Shaping an antibody against a bacterial KTSC domain

An arginine on a helix of this target, a bacterial KTSC domain-containing protein, meets acidic side chains from both halves of the starting antibody Fv, VH and VL. Every structure and binding verdict here comes from prediction rather than experiment.

Target: MEKYLNKSGNSGVEAYDIGLDYIKVKFKTSSLIYVYTYKIPGVREVNLMKGLAQQGLGLSTYISQHIKTNFERTE

Starting design: VH: QVQLVQSGAEVKKPGASVKVSCKASGYTFTYNDMHWVRQAPGQGLEWMGEIFPANGKTNYNEKFNTRVTMTRDTSTSTVYMELSSLRSEDTAVYYCVLDIVDENGYLMDYWGQGTTVTVSS VL: DIQLTQSPSFLSASVGDRVTITCSASTSISYAEWYQQKPGKAPKLLIYTGSKLASGVPSRFSGSGSGTEFTLTISSLQPEDFATYYCHQSRYYPYTFGQGTKLEIK

Numbering runs sequentially along each chain, not by an antibody scheme. Residues marked VH or VL are the binder's; all others are the target's. Each variant is built from the running best, and its changes carry forward only if it does better.

1. VH Asp99 forms a salt bridge with the target's arginine, Arg44, and VL Tyr95 rests against Val43. Do VH D99P and VL Y95F lose or gain affinity? Result: a predicted gain, and this becomes the running best. VH Pro99 only grazes Arg44 and Leu48, while VL Phe95 keeps the Val43 contact. VL Ser90 gains a hydrogen bond to Arg44, and VH Asp33 replaces VL Tyr93 in bonding to Asn47. These adjustments may offset the lost bridge.

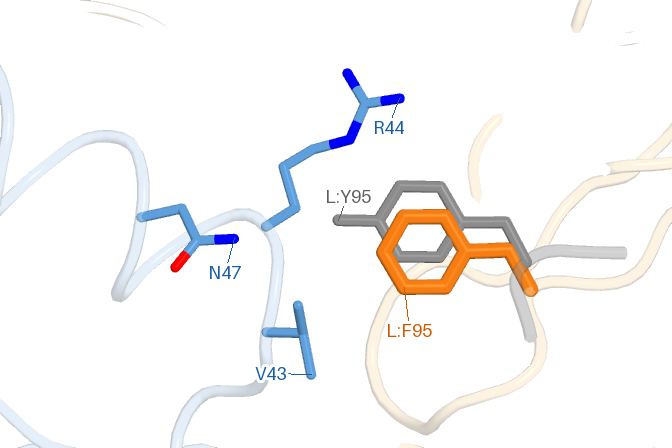
VL Y95F beside target Val43, Arg44 and Asn47, with the old side chain gray, the new one orange and the target blue. In every panel, a dashed line is a polar contact in that particular model; only those that persist from model to model count as bonds in the text.

2. VH Tyr31 leans on Gln55, VH Glu50 brushes Asn47, and VH Asp109 pairs with Arg44. Would VH Y31Q, E50Y and D109W hold the target more firmly? Result: no, far less firmly in the prediction. No reliable complex emerges, so the cause is uncertain, though swapping an arginine's acidic partner for bulky tryptophan is a suspect.

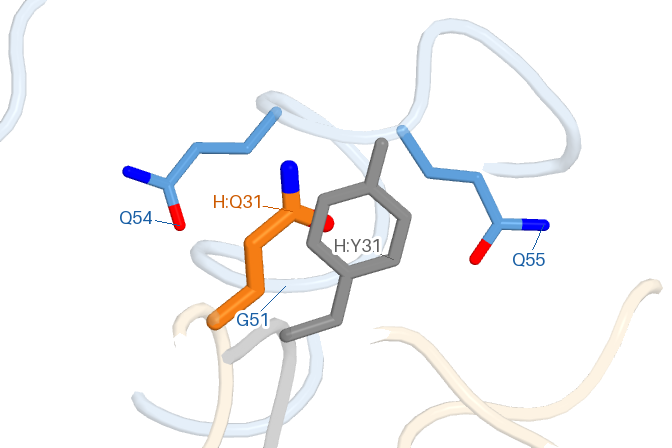
VH Y31Q overlaid on the earlier pose, near Gly51, Gln54 and Gln55.

3. VL Ser30 skims Pro41 and Asn70, VL Tyr31 contacts Glu45 and hydrogen-bonds to Asn70, and VL Phe95 meets Val43. Do VL S30F, Y31F and F95Y tighten the grip? Result: seemingly not; the modelled grip loosens greatly. The antibody changes pose, with both new phenylalanines against Leu48 and Leu52, and VL Tyr95 bonding to Glu45 and His66. The greasier loop may be drawn toward the leucines.

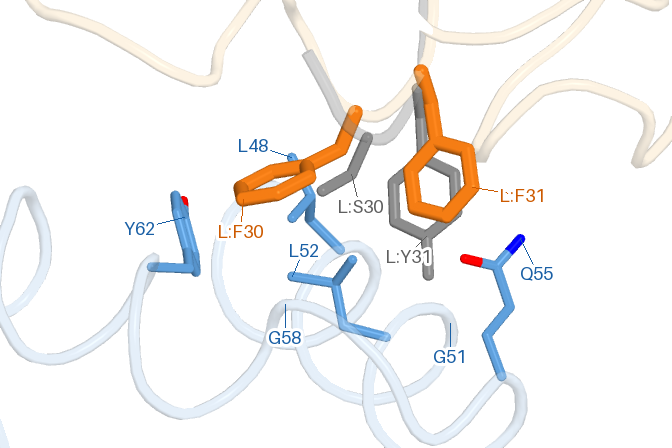
VL Y31F and S30F near Leu48, Leu52, Gln55 and Tyr62, with the old binder overlaid on the new pose.

4. VL Arg91 touches Gly42, bonds backbone to backbone with Val43, and pairs with Glu45, though it lies near the like-charged Arg44. With VL R91T, plus VL Y31F and F95Y again, does the binder hold as well as before? Result: no, it is predicted to hold far less well. Its placement is too uncertain to interpret, but two polar contacts are at stake, to Glu45 and Asn70.

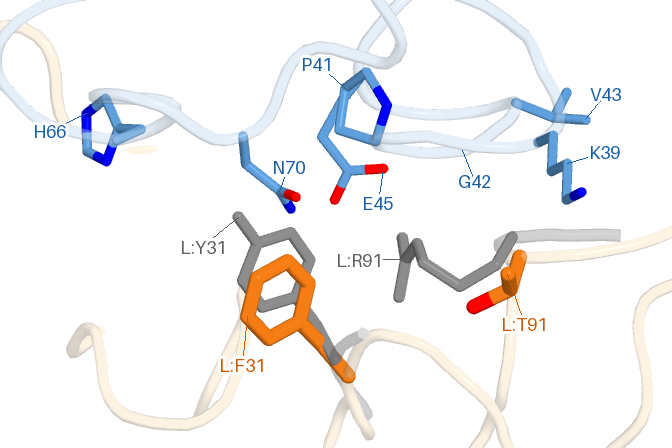
VL R91T and Y31F overlaid on the earlier pose, near Gly42, Val43, Glu45 and Asn70.

5. VH Pro99 sits lightly against Arg44 and Leu48, and VL Tyr31 bonds to Asn70. Is affinity lost or gained with VH P99D and VL Y31F? Result: computed affinity falls. The Arg44 salt bridge returns and VL Phe31 still meets Glu45, but the Asn70 bond goes, as does a VL Ser90 bond to Arg44. Every variant with VL Y31F has lost ground, suggesting the hydroxyl matters, although it is never removed alone.

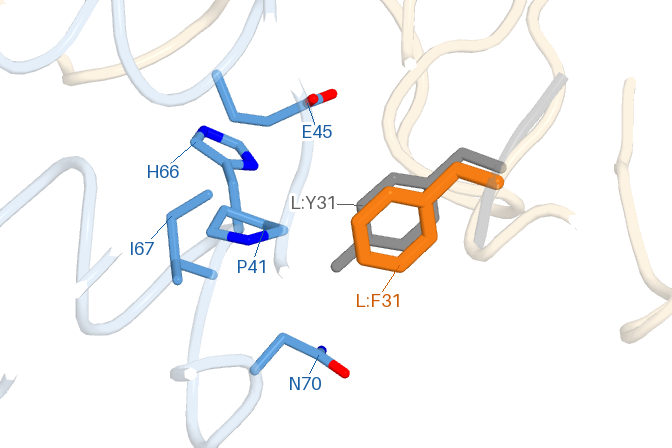
VL Y31F among Pro41, Glu45, His66 and Asn70.

6. VH Tyr31 contacts Gln55, VH Pro99 borders Arg44, and VL Thr49 just reaches Glu45 and His66. Would VH Y31K, VH P99K and VL T49G give a firmer hold? Result: no, a much weaker one is predicted, with no dependable pose. A lysine beside Arg44 could be repelled, but that is conjecture.

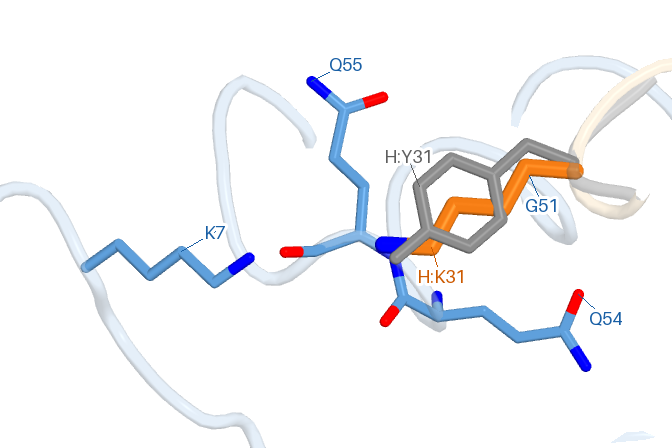
VH Y31K overlaid on the earlier pose, near Gly51, Gln54 and Gln55.

7. VL Glu33 forms a salt bridge with Arg44, close to the like-charged Glu45, while VL Arg91 engages Gly42, Val43 and Glu45. Do VL E33Q and R91F grip more tightly? Result: seemingly not; the computed grip slackens sharply. VL Gln33 hardly reaches Arg44, and VL Phe91 lies against Pro41 and Gly42 without the Val43 backbone bond. Nonpolar contact seems a poor substitute for that bond and both salt bridges.

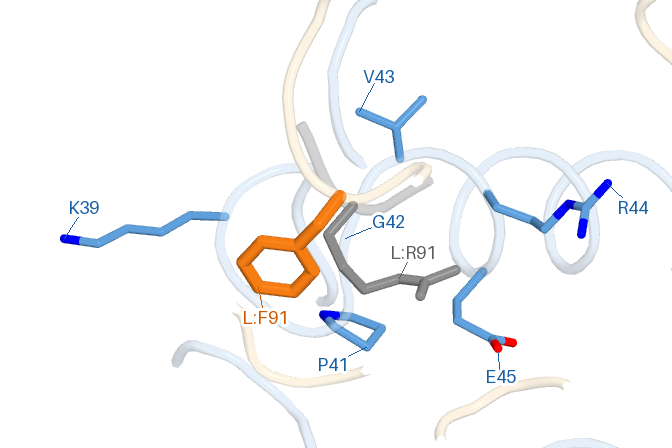
VL R91F near Pro41, Gly42, Val43, Arg44 and Glu45.

8. VH Asn32 grazes Leu48, and VL Ser30 skims Pro41 and Asn70. Does the binder hold as well with VH N32F and VL S30L? Result: yes, even better by prediction, making this the running best. VH Phe32 settles against Leu48, Gly51 and Gln55, and VL Leu30 against Pro41 and Asn70. VL Tyr31 also bonds to the His66 backbone. Larger nonpolar side chains probably fill spare room, outweighing lost hydrogen bonds to Arg44, though their shares cannot be separated.

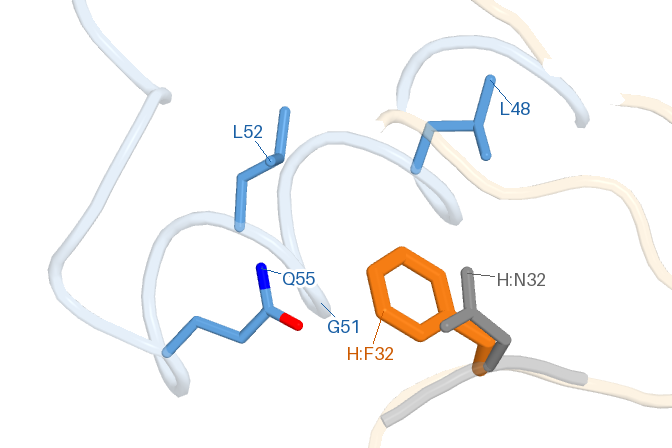
VH N32F beside Leu48, Gly51, Leu52 and Gln55.

9. VH Phe32 covers Leu48, Gly51 and Gln55; VH Val101 nestles among Leu48, Leu52 and Tyr62; VL Tyr93 meets Tyr38 and Val43. Do VH F32M, VH V101L and VL Y93E lose or gain affinity? Result: a large predicted loss. The model finds no convincing arrangement, perhaps because three nonpolar contacts are disturbed together, one by a charge.

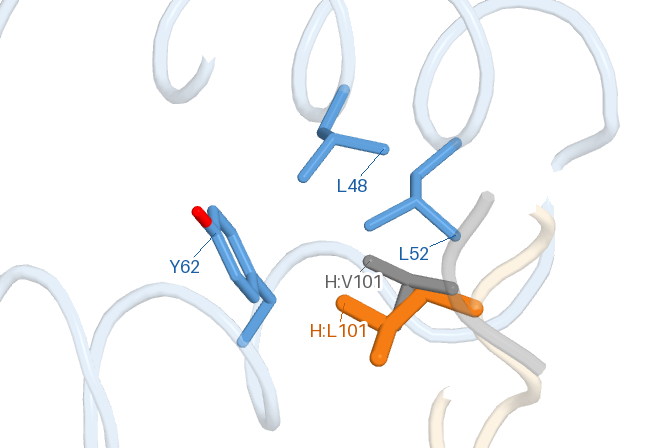
VH V101L beside Leu48, Leu52 and Tyr62.

10. VH Phe52 rests on Asn47, VL Leu30 on Pro41 and Asn70, and VL Arg91 pairs with Glu45. Would VH F52Y, VL L30K and VL R91Q hold more firmly? Result: no, the modelled hold is less firm. The new residues bond to Gln54, Asn70 and the Lys39 backbone, respectively. However, their predecessors' packing against Asn47 and Pro41 disappears, along with the Glu45 bridge. The added hydrogen bonds apparently cannot compensate.

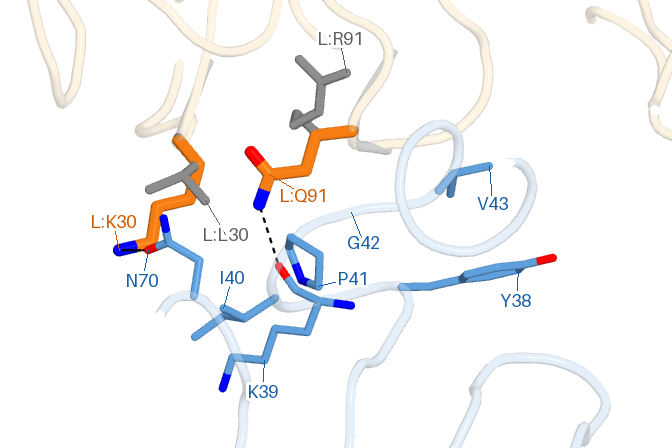
VL R91Q and L30K near Lys39, Pro41, Gly42, Val43 and Asn70.

11. VL Glu33 pairs with Arg44, VL Thr49 touches His66, and VL Tyr92 lies along Lys39, bonding to its backbone. Do VL E33T, T49R and Y92I tighten the grip? Result: seemingly not; the predicted grip is far looser, and the pose is unresolved. As in variant 7, removing this acidic partner of Arg44 may contribute.

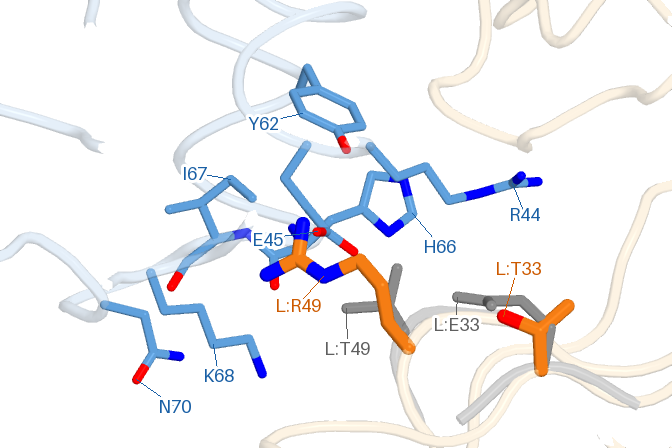
VL T49R and E33T overlaid on the earlier pose, near Arg44, Glu45 and His66.

12. VH Gly105 bonds to His66 through its backbone, and VL Ser90 sits against Arg44, their backbones hydrogen-bonded. Does the hold survive VH G105T and VL S90K? Result: no, it is computed to be much poorer, with no trustworthy placement. Both positions may lack room for more atoms, and lysine would bring positive charge toward Arg44.

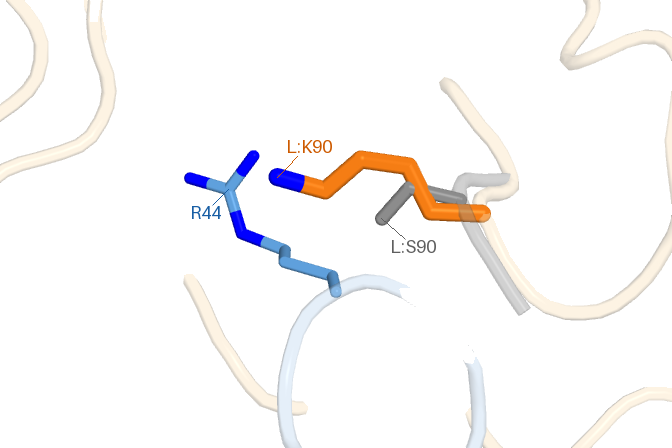
VL S90K overlaid on the earlier pose, beside Arg44.

13. VL Arg91 engages Gly42, Val43 and Glu45, and VL Tyr93 contacts Tyr38 and Val43. Is affinity lost or gained with VL R91W and Y93F? Result: predicted affinity drops steeply. VL Phe93 keeps both contacts. VL Trp91 touches Gly42 and bonds to the Lys39 backbone, but loses the Val43 bond and Glu45 bridge. As with phenylalanine, a bulky ring here may displace the backbone.

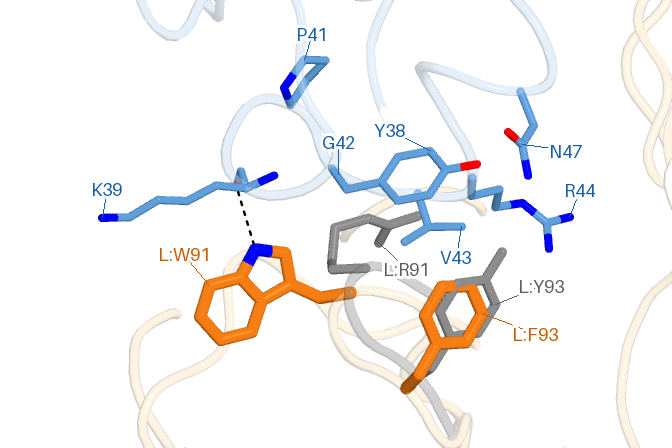
VL R91W and Y93F near Tyr38, Lys39, Gly42 and Val43.

14. VH Asp33 touches and hydrogen-bonds to Asn47, VH Tyr106 has no steady target contact, and VL Arg91 lies near both Arg44 and Glu45. Would VH D33P, VH Y106D and VL R91Q hold more firmly? Result: yes, more firmly in the model, and this becomes the running best. VH Pro33 stays against Asn47, and VH Asp106 brushes Gln65 and His66. VL Gln91 keeps the Val43 bond and adds one to the Lys39 backbone, while VL Ser90 and Phe95 gain contacts with Arg44. Removing a positive charge near Arg44 may help, but R91Q also appeared in the unsuccessful variant 10, so it cannot take sole credit.

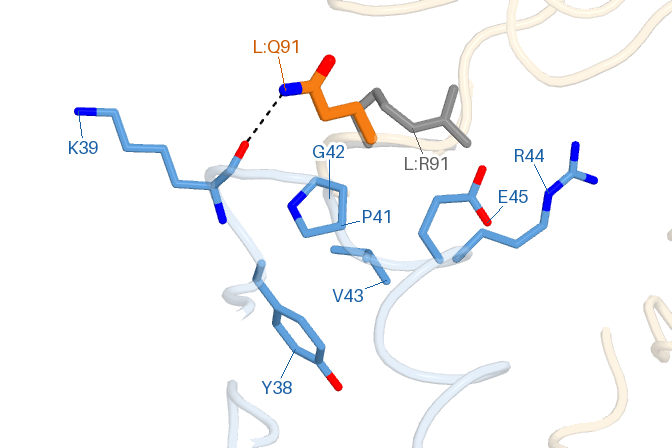
VL R91Q near Lys39, Gly42, Val43, Arg44 and Glu45.

15. VH Tyr31 rests on Gln54 and Gln55, and VL Gln91 engages Lys39, Gly42 and Val43. Do VH Y31D and VL Q91D grip more tightly? Result: seemingly not; the modelled grip weakens greatly. VH Asp31 only skims the helix, and VL Asp91 keeps just the Val43 bond. Both aspartates look too short to preserve the other contacts.

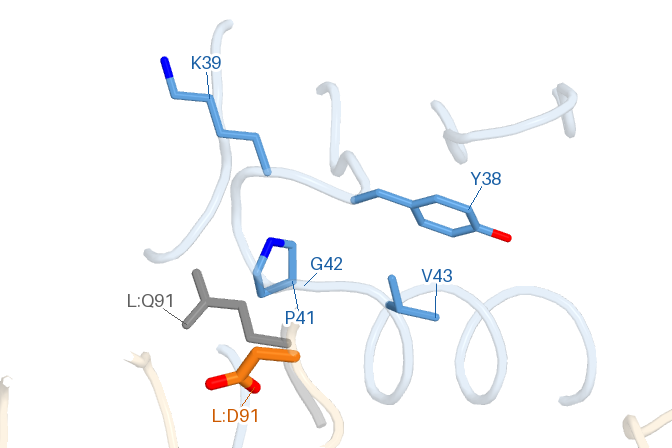
VL Q91D near Lys39, Gly42 and Val43.

The overall best is variant 14, predicted to bind far better than the start, with a confidently modelled interface. It carries VH N32F, D33P, D99P and Y106D, and VL S30L, R91Q and Y95F.

Final design: VH: QVQLVQSGAEVKKPGASVKVSCKASGYTFTYFPMHWVRQAPGQGLEWMGEIFPANGKTNYNEKFNTRVTMTRDTSTSTVYMELSSLRSEDTAVYYCVLPIVDENGDLMDYWGQGTTVTVSS VL: DIQLTQSPSFLSASVGDRVTITCSASTSILYAEWYQQKPGKAPKLLIYTGSKLASGVPSRFSGSGSGTEFTLTISSLQPEDFATYYCHQSQYYPFTFGQGTKLEIK

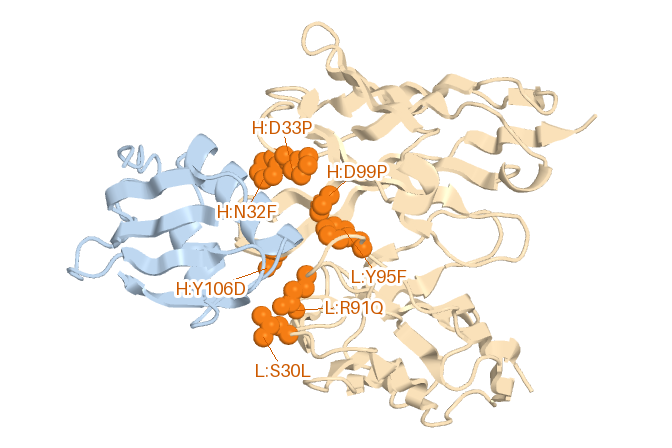
The final complex, with the target pale blue, the binder pale orange and side chains that differ from the start as orange spheres.

So what does this target want? Changes always came in groups, so advice on any one position is an inference. Around Arg44, the predictions favor acidic VL Glu33, small VL Ser90, and the nonpolar VH Pro99 and VL Phe95; a salt bridge from VH 99 appears dispensable. Along Tyr38 to Val43, they favor aromatic VL Tyr93 and a slender polar side chain at VL 91, such as glutamine, that preserves the Val43 backbone bond.

The face bearing Asn47, Leu48, Leu52 and Gln55 suits rings at VH 31, 32 and 52, with compact VH Pro33 and Val101. Near Pro41, His66 and Asn70, the models prefer VL Leu30, VL Tyr31 with its hydroxyl, and VH Gly105. They discourage added positive charge beside Arg44, bulky rings at VL 91, paired phenylalanines at VL 30 and 31, and trading well-seated nonpolar side chains for charged ones.